# Nanobody mutations at the surface of an actinomycete kinase

The target is a non-specific serine/threonine protein kinase from Actinomycetes, or possibly one domain of it.

Target sequence: MLVDTATDDVDGLAVWDWAEGCELPGGTFAIERLGVGHRCETWLVWSVRLWAPAVLKAARPHQIHHPRAVKSLRRETAALAGNLHPALPRLLADGTDGTDGTDGTDDPIPHILVEYVDGPSLADELEDNGLLTVPETANLGAQLLPALMALHSRELAHLDVKPENVVLRDSRPVLIDFGSTRRIGSEQPAGHPVGTEGYASPAQEACEPVSAEMDLYSLGRTLAEACGELPDGLRFLLDPHPTAQRALTALADAAGELRPWPAWLRA

Starting nanobody (VHH) binder: QVQLQESGGGLVQPGGSLRLSCAASGFFLRFRHIRWYRQAPGEEREFVAFIESSGGKTNYADSVKGRFTISRDNGKNTLYLQMNSLKPEDTAVYFCVARTNYKPSSWGQGTQVTVSS

Predicted complex (target, then binder):
Amino acid sequence: MLVDTATDDVDGLAVWDWAEGCELPGGTFAIERLGVGHRCETWLVWSVRLWAPAVLKAARPHQIHHPRAVKSLRRETAALAGNLHPALPRLLADGTDGTDGTDGTDDPIPHILVEYVDGPSLADELEDNGLLTVPETANLGAQLLPALMALHSRELAHLDVKPENVVLRDSRPVLIDFGSTRRIGSEQPAGHPVGTEGYASPAQEACEPVSAEMDLYSLGRTLAEACGELPDGLRFLLDPHPTAQRALTALADAAGELRPWPAWLRA
Amino acid sequence: QVQLQESGGGLVQPGGSLRLSCAASGFFLRFRHIRWYRQAPGEEREFVAFIESSGGKTNYADSVKGRFTISRDNGKNTLYLQMNSLKPEDTAVYFCVARTNYKPSSWGQGTQVTVSS
């Protein structure tokens, strides 16, 4: 595993010692720490204002004044702002200036609040229930691809598309974990490519500048794992330079859909 | 700190019943999708049962449908697997697994179930 923002322990440096029920930034209360990244922590929280659980991502204690922690959180808000696709989690609050000190300190804590997405992951479904059919797989791809295209139109790439990051909420996919998100055209960390081995494209593993095609490749790997082997019409997703427009057409065809809508609308 | 502890295994005759328990500590079970797996000696781990975090949706391996029931009591932070009409082929170590999409899975250490005359 190269760089992985989902790990719980990356460096032994300080983490918040918030206990269950402690007041956290943004009018939230701690339920559980979900993970610790390089600059930020991810927490399951209860939001009183929303009367709902949510996912809080907050700068770590040693990072609250670091400009790159705020920049990282702002990339995630840019990816999720506007709630433009059902396959992306909703951005619920943007606290990147860290204004309220609700954890009992005077120092602001940069944070964002994101929808808690409940459901098994695609990885879980494959482990428990085996492979999907090609039409089922294509239908998932046809929902995920426009979500990725929405990110790409904002000059952002997700960079960690994989079955573990696809949650099936009522059998519809939602892409989670935007901690690897980078601006298209930017450089990756030298010698430490972003993403996950087995899903990252060769270009991504070689630390080439971030591109939208990296997400298309990872989508192709994810779909290949879901159905066992991509059919001929979809195999181009694993080529160096697939196009999103070709991918949309190919996915619709492989799903076996009646135009202008998928067959399941009549089911 | 984050732990799952299985209990309730043992020796039972064919046709008998056992109820496995899995006690969770260090996290809210409410926010976990729960699975039971089993593993017989020399074999790969096998899916047995699933219950989603809400408690509404369940799923079972074909080999246990109709005989096993998975349940949860979030107030006691405890999971259950009721196993009825046990067969020798149900002999295995049984593991509970708690998963959320935001963290690596939490596994129990397992409890032995042996079905023999």

Numbering is sequential along each chain and follows no antibody scheme. The site on the target includes strand residues such as I31, E32, L34, L44 and V55, a loop from E115 to S121, and helical residues D124, E127, D128 and N129. All structures and binding outcomes here are computed predictions, not assay measurements. Each mutant is built on and compared with the reference, the best design up to that point.

## CDR3 and the acidic helix

Against the target, the R99K/S105R form is predicted to perform far better than the starting design. Binder S105 has no steady contact, whereas R105 forms salt bridges with target D124, E127 and D128. Binder K99 keeps the bridge to D124 but gives up E127. Added positive charge beside this acidic cluster plausibly drives the gain, though neither mutation is tested alone. Both are carried forward.

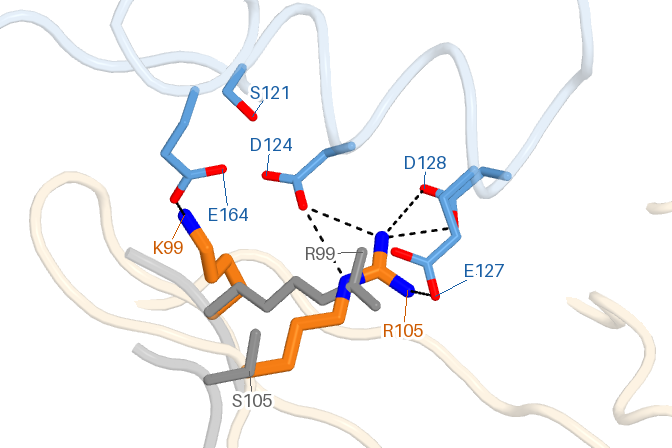
R99K/S105R with target S121, D124, E127, D128 and E164, showing old side chains in gray, new ones in orange and target residues in blue. These views use one predicted model apiece and draw its polar contacts as dashes; the text follows the consensus of the predictions, so the two can differ.

With F27K/R105E in place, predicted binding falls steeply. In the reference, binder F27 only grazes target E32, while R105 engages three acids. The mutant cannot be placed reliably, so repulsion between E105 and those acids is an inference from charge alone.

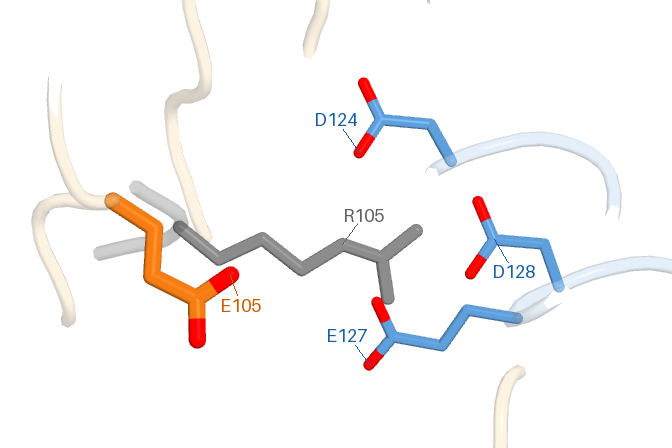
R105E with target D124, E127 and D128.

Our model suggests that N101M/R105H greatly hinders recognition of the target. Binder N101 hydrogen-bonds to the backbone of target V117 and G119 and touches V167; M101 instead rests against target Y116. Histidine at 105, shorter than arginine and mostly neutral, loses all three salt bridges, a likely part of the cost.

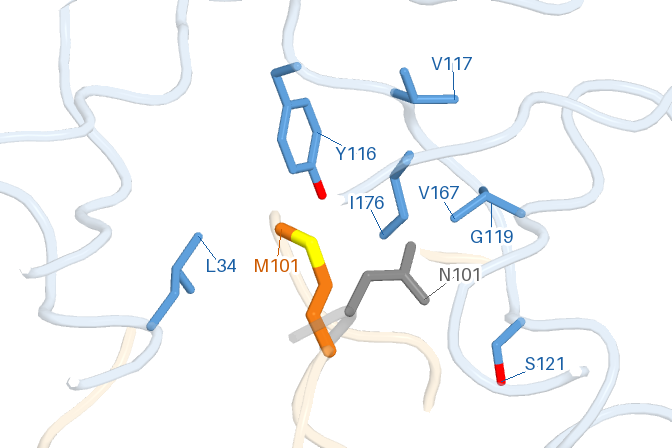
N101M with target Y116, V117, G119 and V167.

## CDR1 and the strand edge

F28A/R32Y on the binder: predicted binding is up against the reference. A28 gives up the phenylalanine's packing against target E20 and I31, but its backbone hydrogen-bonds to target E32. Binder Y32 replaces a salt bridge to that same glutamate with a hydrogen bond and packing. A ring with a polar tip may suit this edge, although the two effects cannot be separated. This mutant becomes the reference.

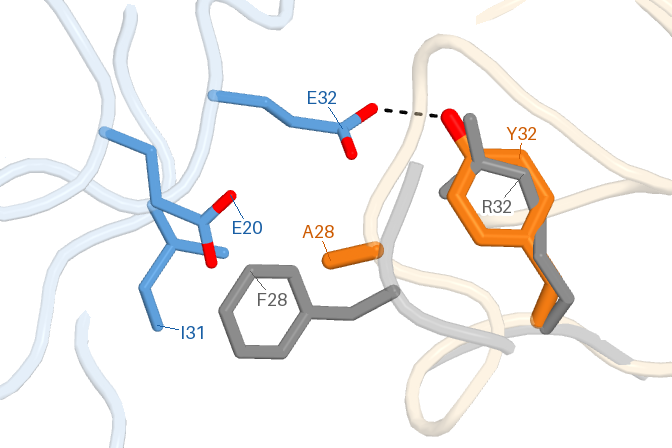
F28A/R32Y with target E20, I31 and E32.

## Polar contacts across the helix, loop and strand

As long as R35K/K57E is included, the binder is expected to underperform the reference by a wide margin. K35 still bridges target D124 and D128 but no longer packs against D124. Binder K57 lightly touches target D170, and E57 has no lasting contact. These modest changes do not fully explain the drop; adding negative charge against an acidic site may contribute.

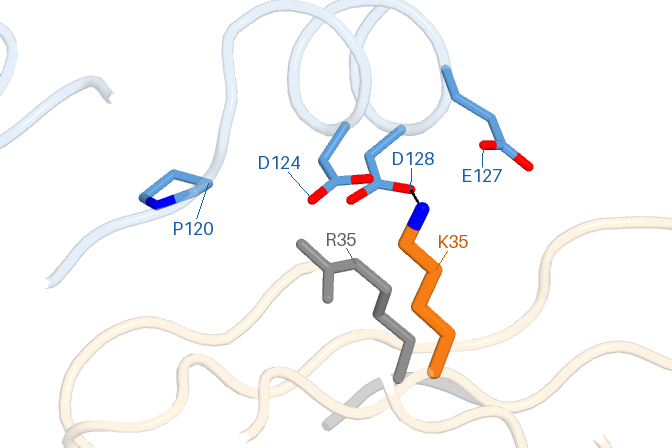
R35K with target P120, D124, E127 and D128.

What S53R/K103H produces is much weaker predicted binding. In the reference, binder S53 hydrogen-bonds to target D118, and binder K103 pairs with target E32 while lying against L34. The mutant has no dependable modelled position, so crowding at 53 and lost charge at 103 remain conjectures.

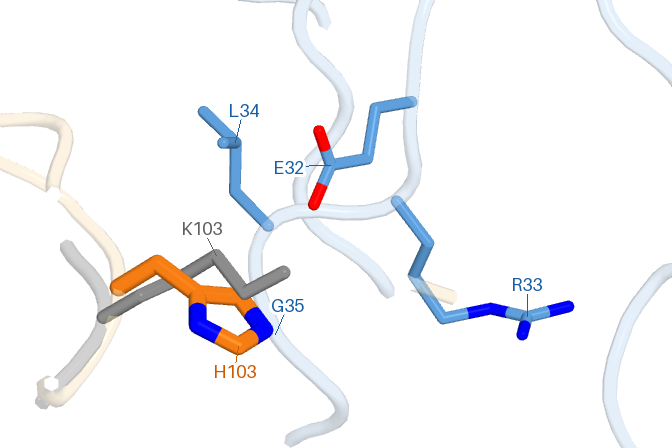
K103H with target E32, R33, L34 and G35.

The H33P/K99R form performs far worse than the reference in the model. Binder H33 hydrogen-bonds to target D118 and lies against G119, whereas proline only brushes Y116 and D118. Binder R99 retains the bridge to target D124 but lacks the one K99 makes to E164 in the current reference. Several CDR1 contacts also shift, suggesting that proline disturbs the local backbone.

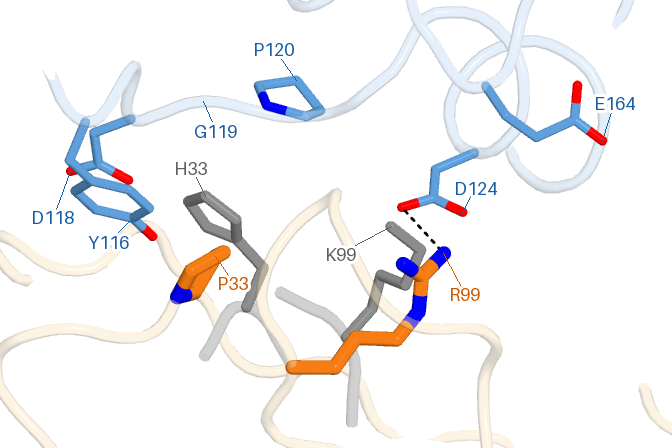
H33P/K99R with target Y116, D118, G119, D124 and E164.

With F27G/R35S in place, computed binding drops sharply. Binder position 27 remains in marginal contact with target E32. S35 offers a hydrogen bond to target D128 where arginine supplies packing and salt bridges to both D124 and D128. Serine probably lacks the reach and charge this spot favors.

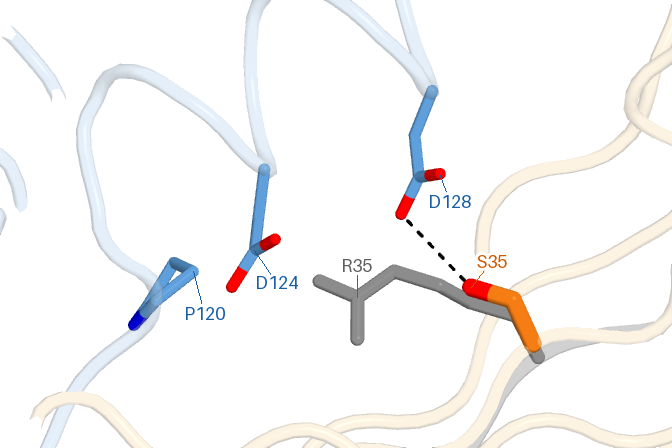
R35S with target P120, D124 and D128.

Our model suggests that T100R/R105S strongly impairs recognition. Binder R100 trades threonine's hydrogen bond to target Y116 for packing on that ring and a salt bridge to target E32. S105 loses hold of the target's acidic helix, and the new bridge apparently cannot compensate.

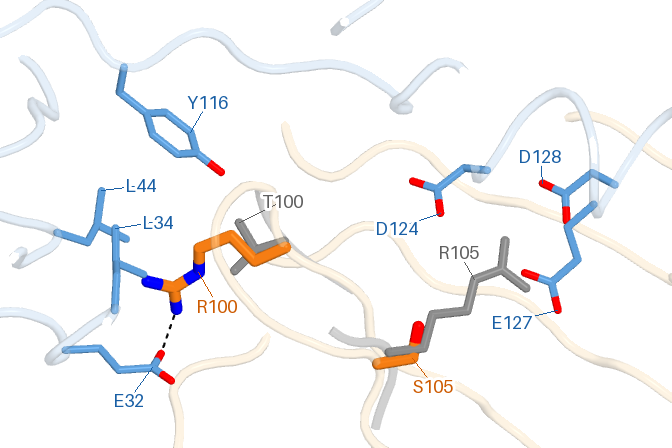
T100R/R105S with target E32, Y116, D124, E127 and D128.

R30S/H33N on the binder: predicted binding is down against the reference. S30 loses a faint contact with target I31. Binder N33 hydrogen-bonds to the backbone of target G119 in place of histidine's bond to D118 and packing on G119. Poorer coverage of this loop may be part of the reason.

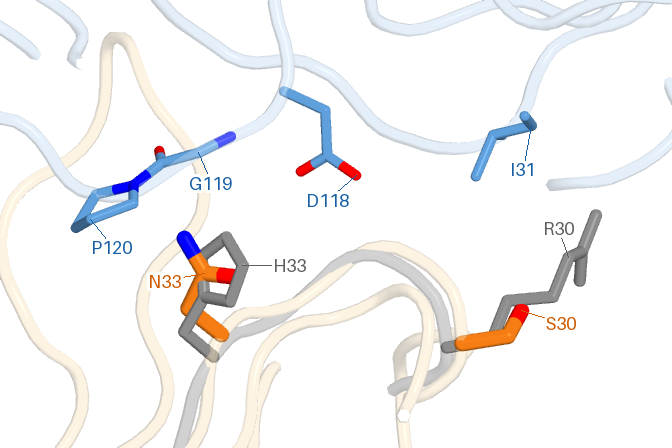
R30S/H33N with target I31, D118, G119 and P120.

## The hydrophobic strand surface

As long as F31W/Y102F is included, the binder is expected to trail the reference. W31 keeps the contacts with target I31, L44 and P53 and adds W46. Binder F102 keeps target L34, V55 and I176 but loses D177. Either the extra bulk at 31 or the missing hydroxyl at 102 could be responsible.

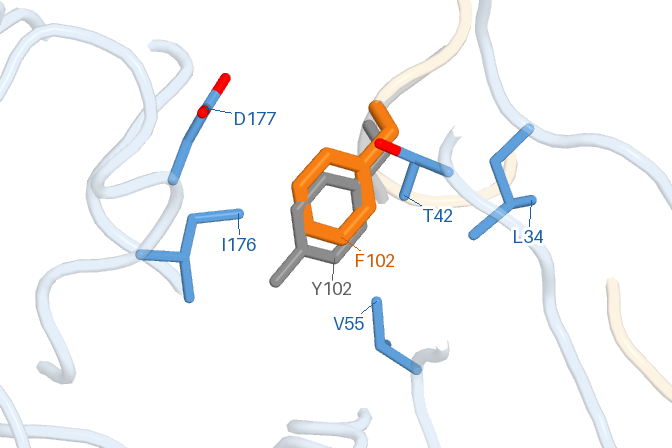
Y102F with target L34, V55, I176 and D177.

What Y32F/Y102R produces in the model is far weaker binding. Binder F32 still lies against target E32 but has no hydroxyl to bond with it. R102 retains target L34 and V55 while losing I176 and D177. A flexible, charged side chain probably fits this largely nonpolar patch less well than a ring, and the lost hydrogen bond may add to the penalty.

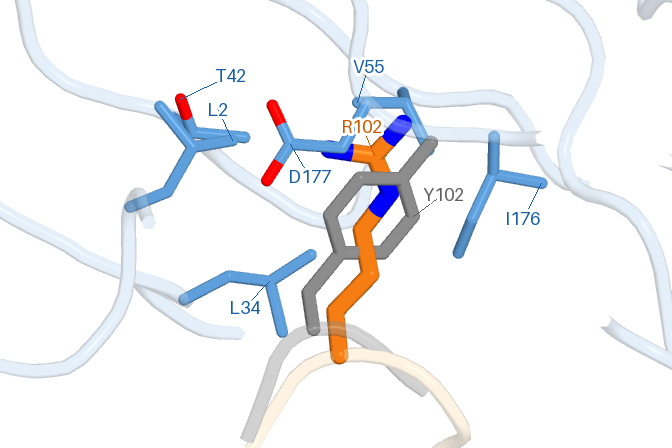
Y102R with target L34, V55, I176 and D177.

## The target loop around Y116 and D118

The H33L/T100F form is predicted to perform far worse than the reference. Binder L33 stays against target G119 but cannot hydrogen-bond to D118. Binder F100 exchanges a hydrogen bond to target Y116 for packing against L34, L44 and Y116. Farther away, binder N59 loses its bond to target N129, so the bulky ring may shift how the nanobody sits.

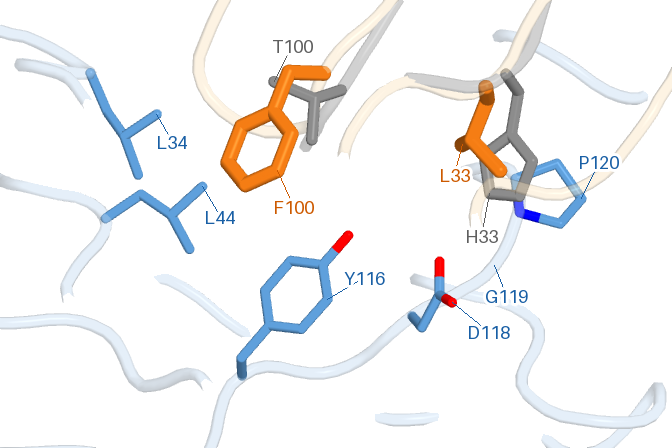
H33L/T100F with target L34, L44, Y116, D118 and G119.

With F27D/S53I in place, predicted binding falls. Binder D27 gains a backbone hydrogen bond to target E20 but brings a like charge close to it. I53 replaces serine's hydrogen bond to target D118 with packing against Y116 and D118. Both charge repulsion and a nonpolar group covering a carboxylate are plausible costs.

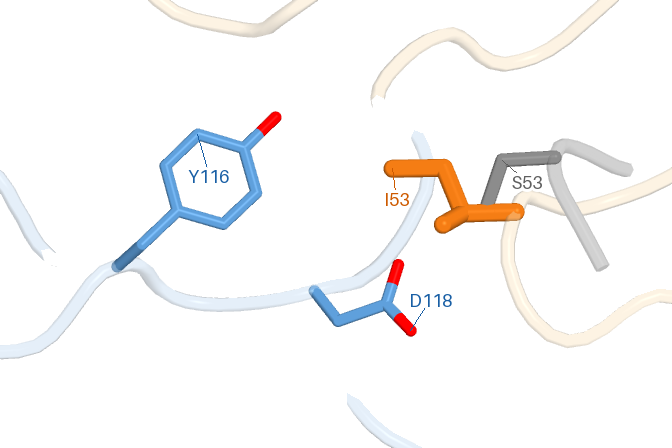
S53I with target Y116 and D118.

Our model suggests that H33L/I34M/T100N/N101A enhances recognition of the target. Binder L33 gives up the bond to target D118 and covers G119 and P120, while position 34 has no steady contact before or after. N100 only skims target L34 and Y116, losing threonine's hydrogen bond. A101 keeps target V167 but drops asparagine's bonds to the backbone of V117 and G119. Binder Y102 now bonds to that V117 backbone and packs against target Y116, while losing D177.

A smaller residue at 101 may let the tyrosine settle against the loop, but none of the four mutations can be credited alone. Leucine at 33 is evidently tolerated here, which suggests that the H33L/T100F loss arises from F100 or from that pairing. All four mutations are kept.

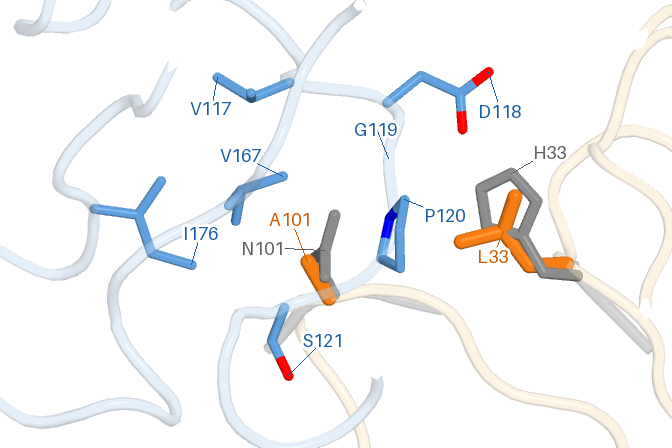
H33L/N101A with target V117, D118, G119, P120 and V167.

## The whole interface

The best design overall carries F28A/R32Y/H33L/I34M/R99K/T100N/N101A/S105R. It is predicted to bind far better than the starting nanobody, and its interface is modelled with confidence.

Final sequence: QVQLQESGGGLVQPGGSLRLSCAASGFALRFYLMRWYRQAPGEEREFVAFIESSGGKTNYADSVKGRFTISRDNGKNTLYLQMNSLKPEDTAVYFCVAKNAYKPRSWGQGTQVTVSS

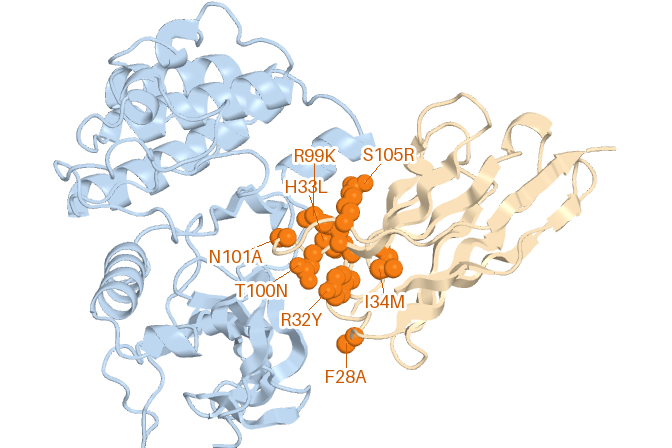
The final complex, with the target pale blue, the binder pale orange and side chains that differ from the start as orange spheres.

## What this target wants from a binder

The predictions favor long, positively charged side chains facing target D124, E127 and D128, supplied by binder R35, K99 and R105. Every mutant that replaces R35 or R105 has much weaker predicted binding, although each also carries a second mutation. Binder Y37 and F47 add contacts with target D128, and binder N59 bonds to target N129.

On the strands, the predictions favor aromatic residues: binder F31 against target I31, L44 and P53, and binder Y102 against target L34, V55 and nearby I176. Target E32 is met by a hydrogen bond from binder Y32 and a salt bridge from binder K103. Along the target loop, the favored binder combination is a small hydrogen-bond donor at 53, leucine at 33, and compact residues at 100 and 101.

Judged from combined mutations, the predictions argue against removing positive charge from the helix contacts, placing acids near target acids, and introducing proline at binder position 33, bulky groups at 53 or 100, or arginine at 102. Extra contacts alone are a poor guide: W31 and F100 both touch more target residues in mutants with weaker predicted binding.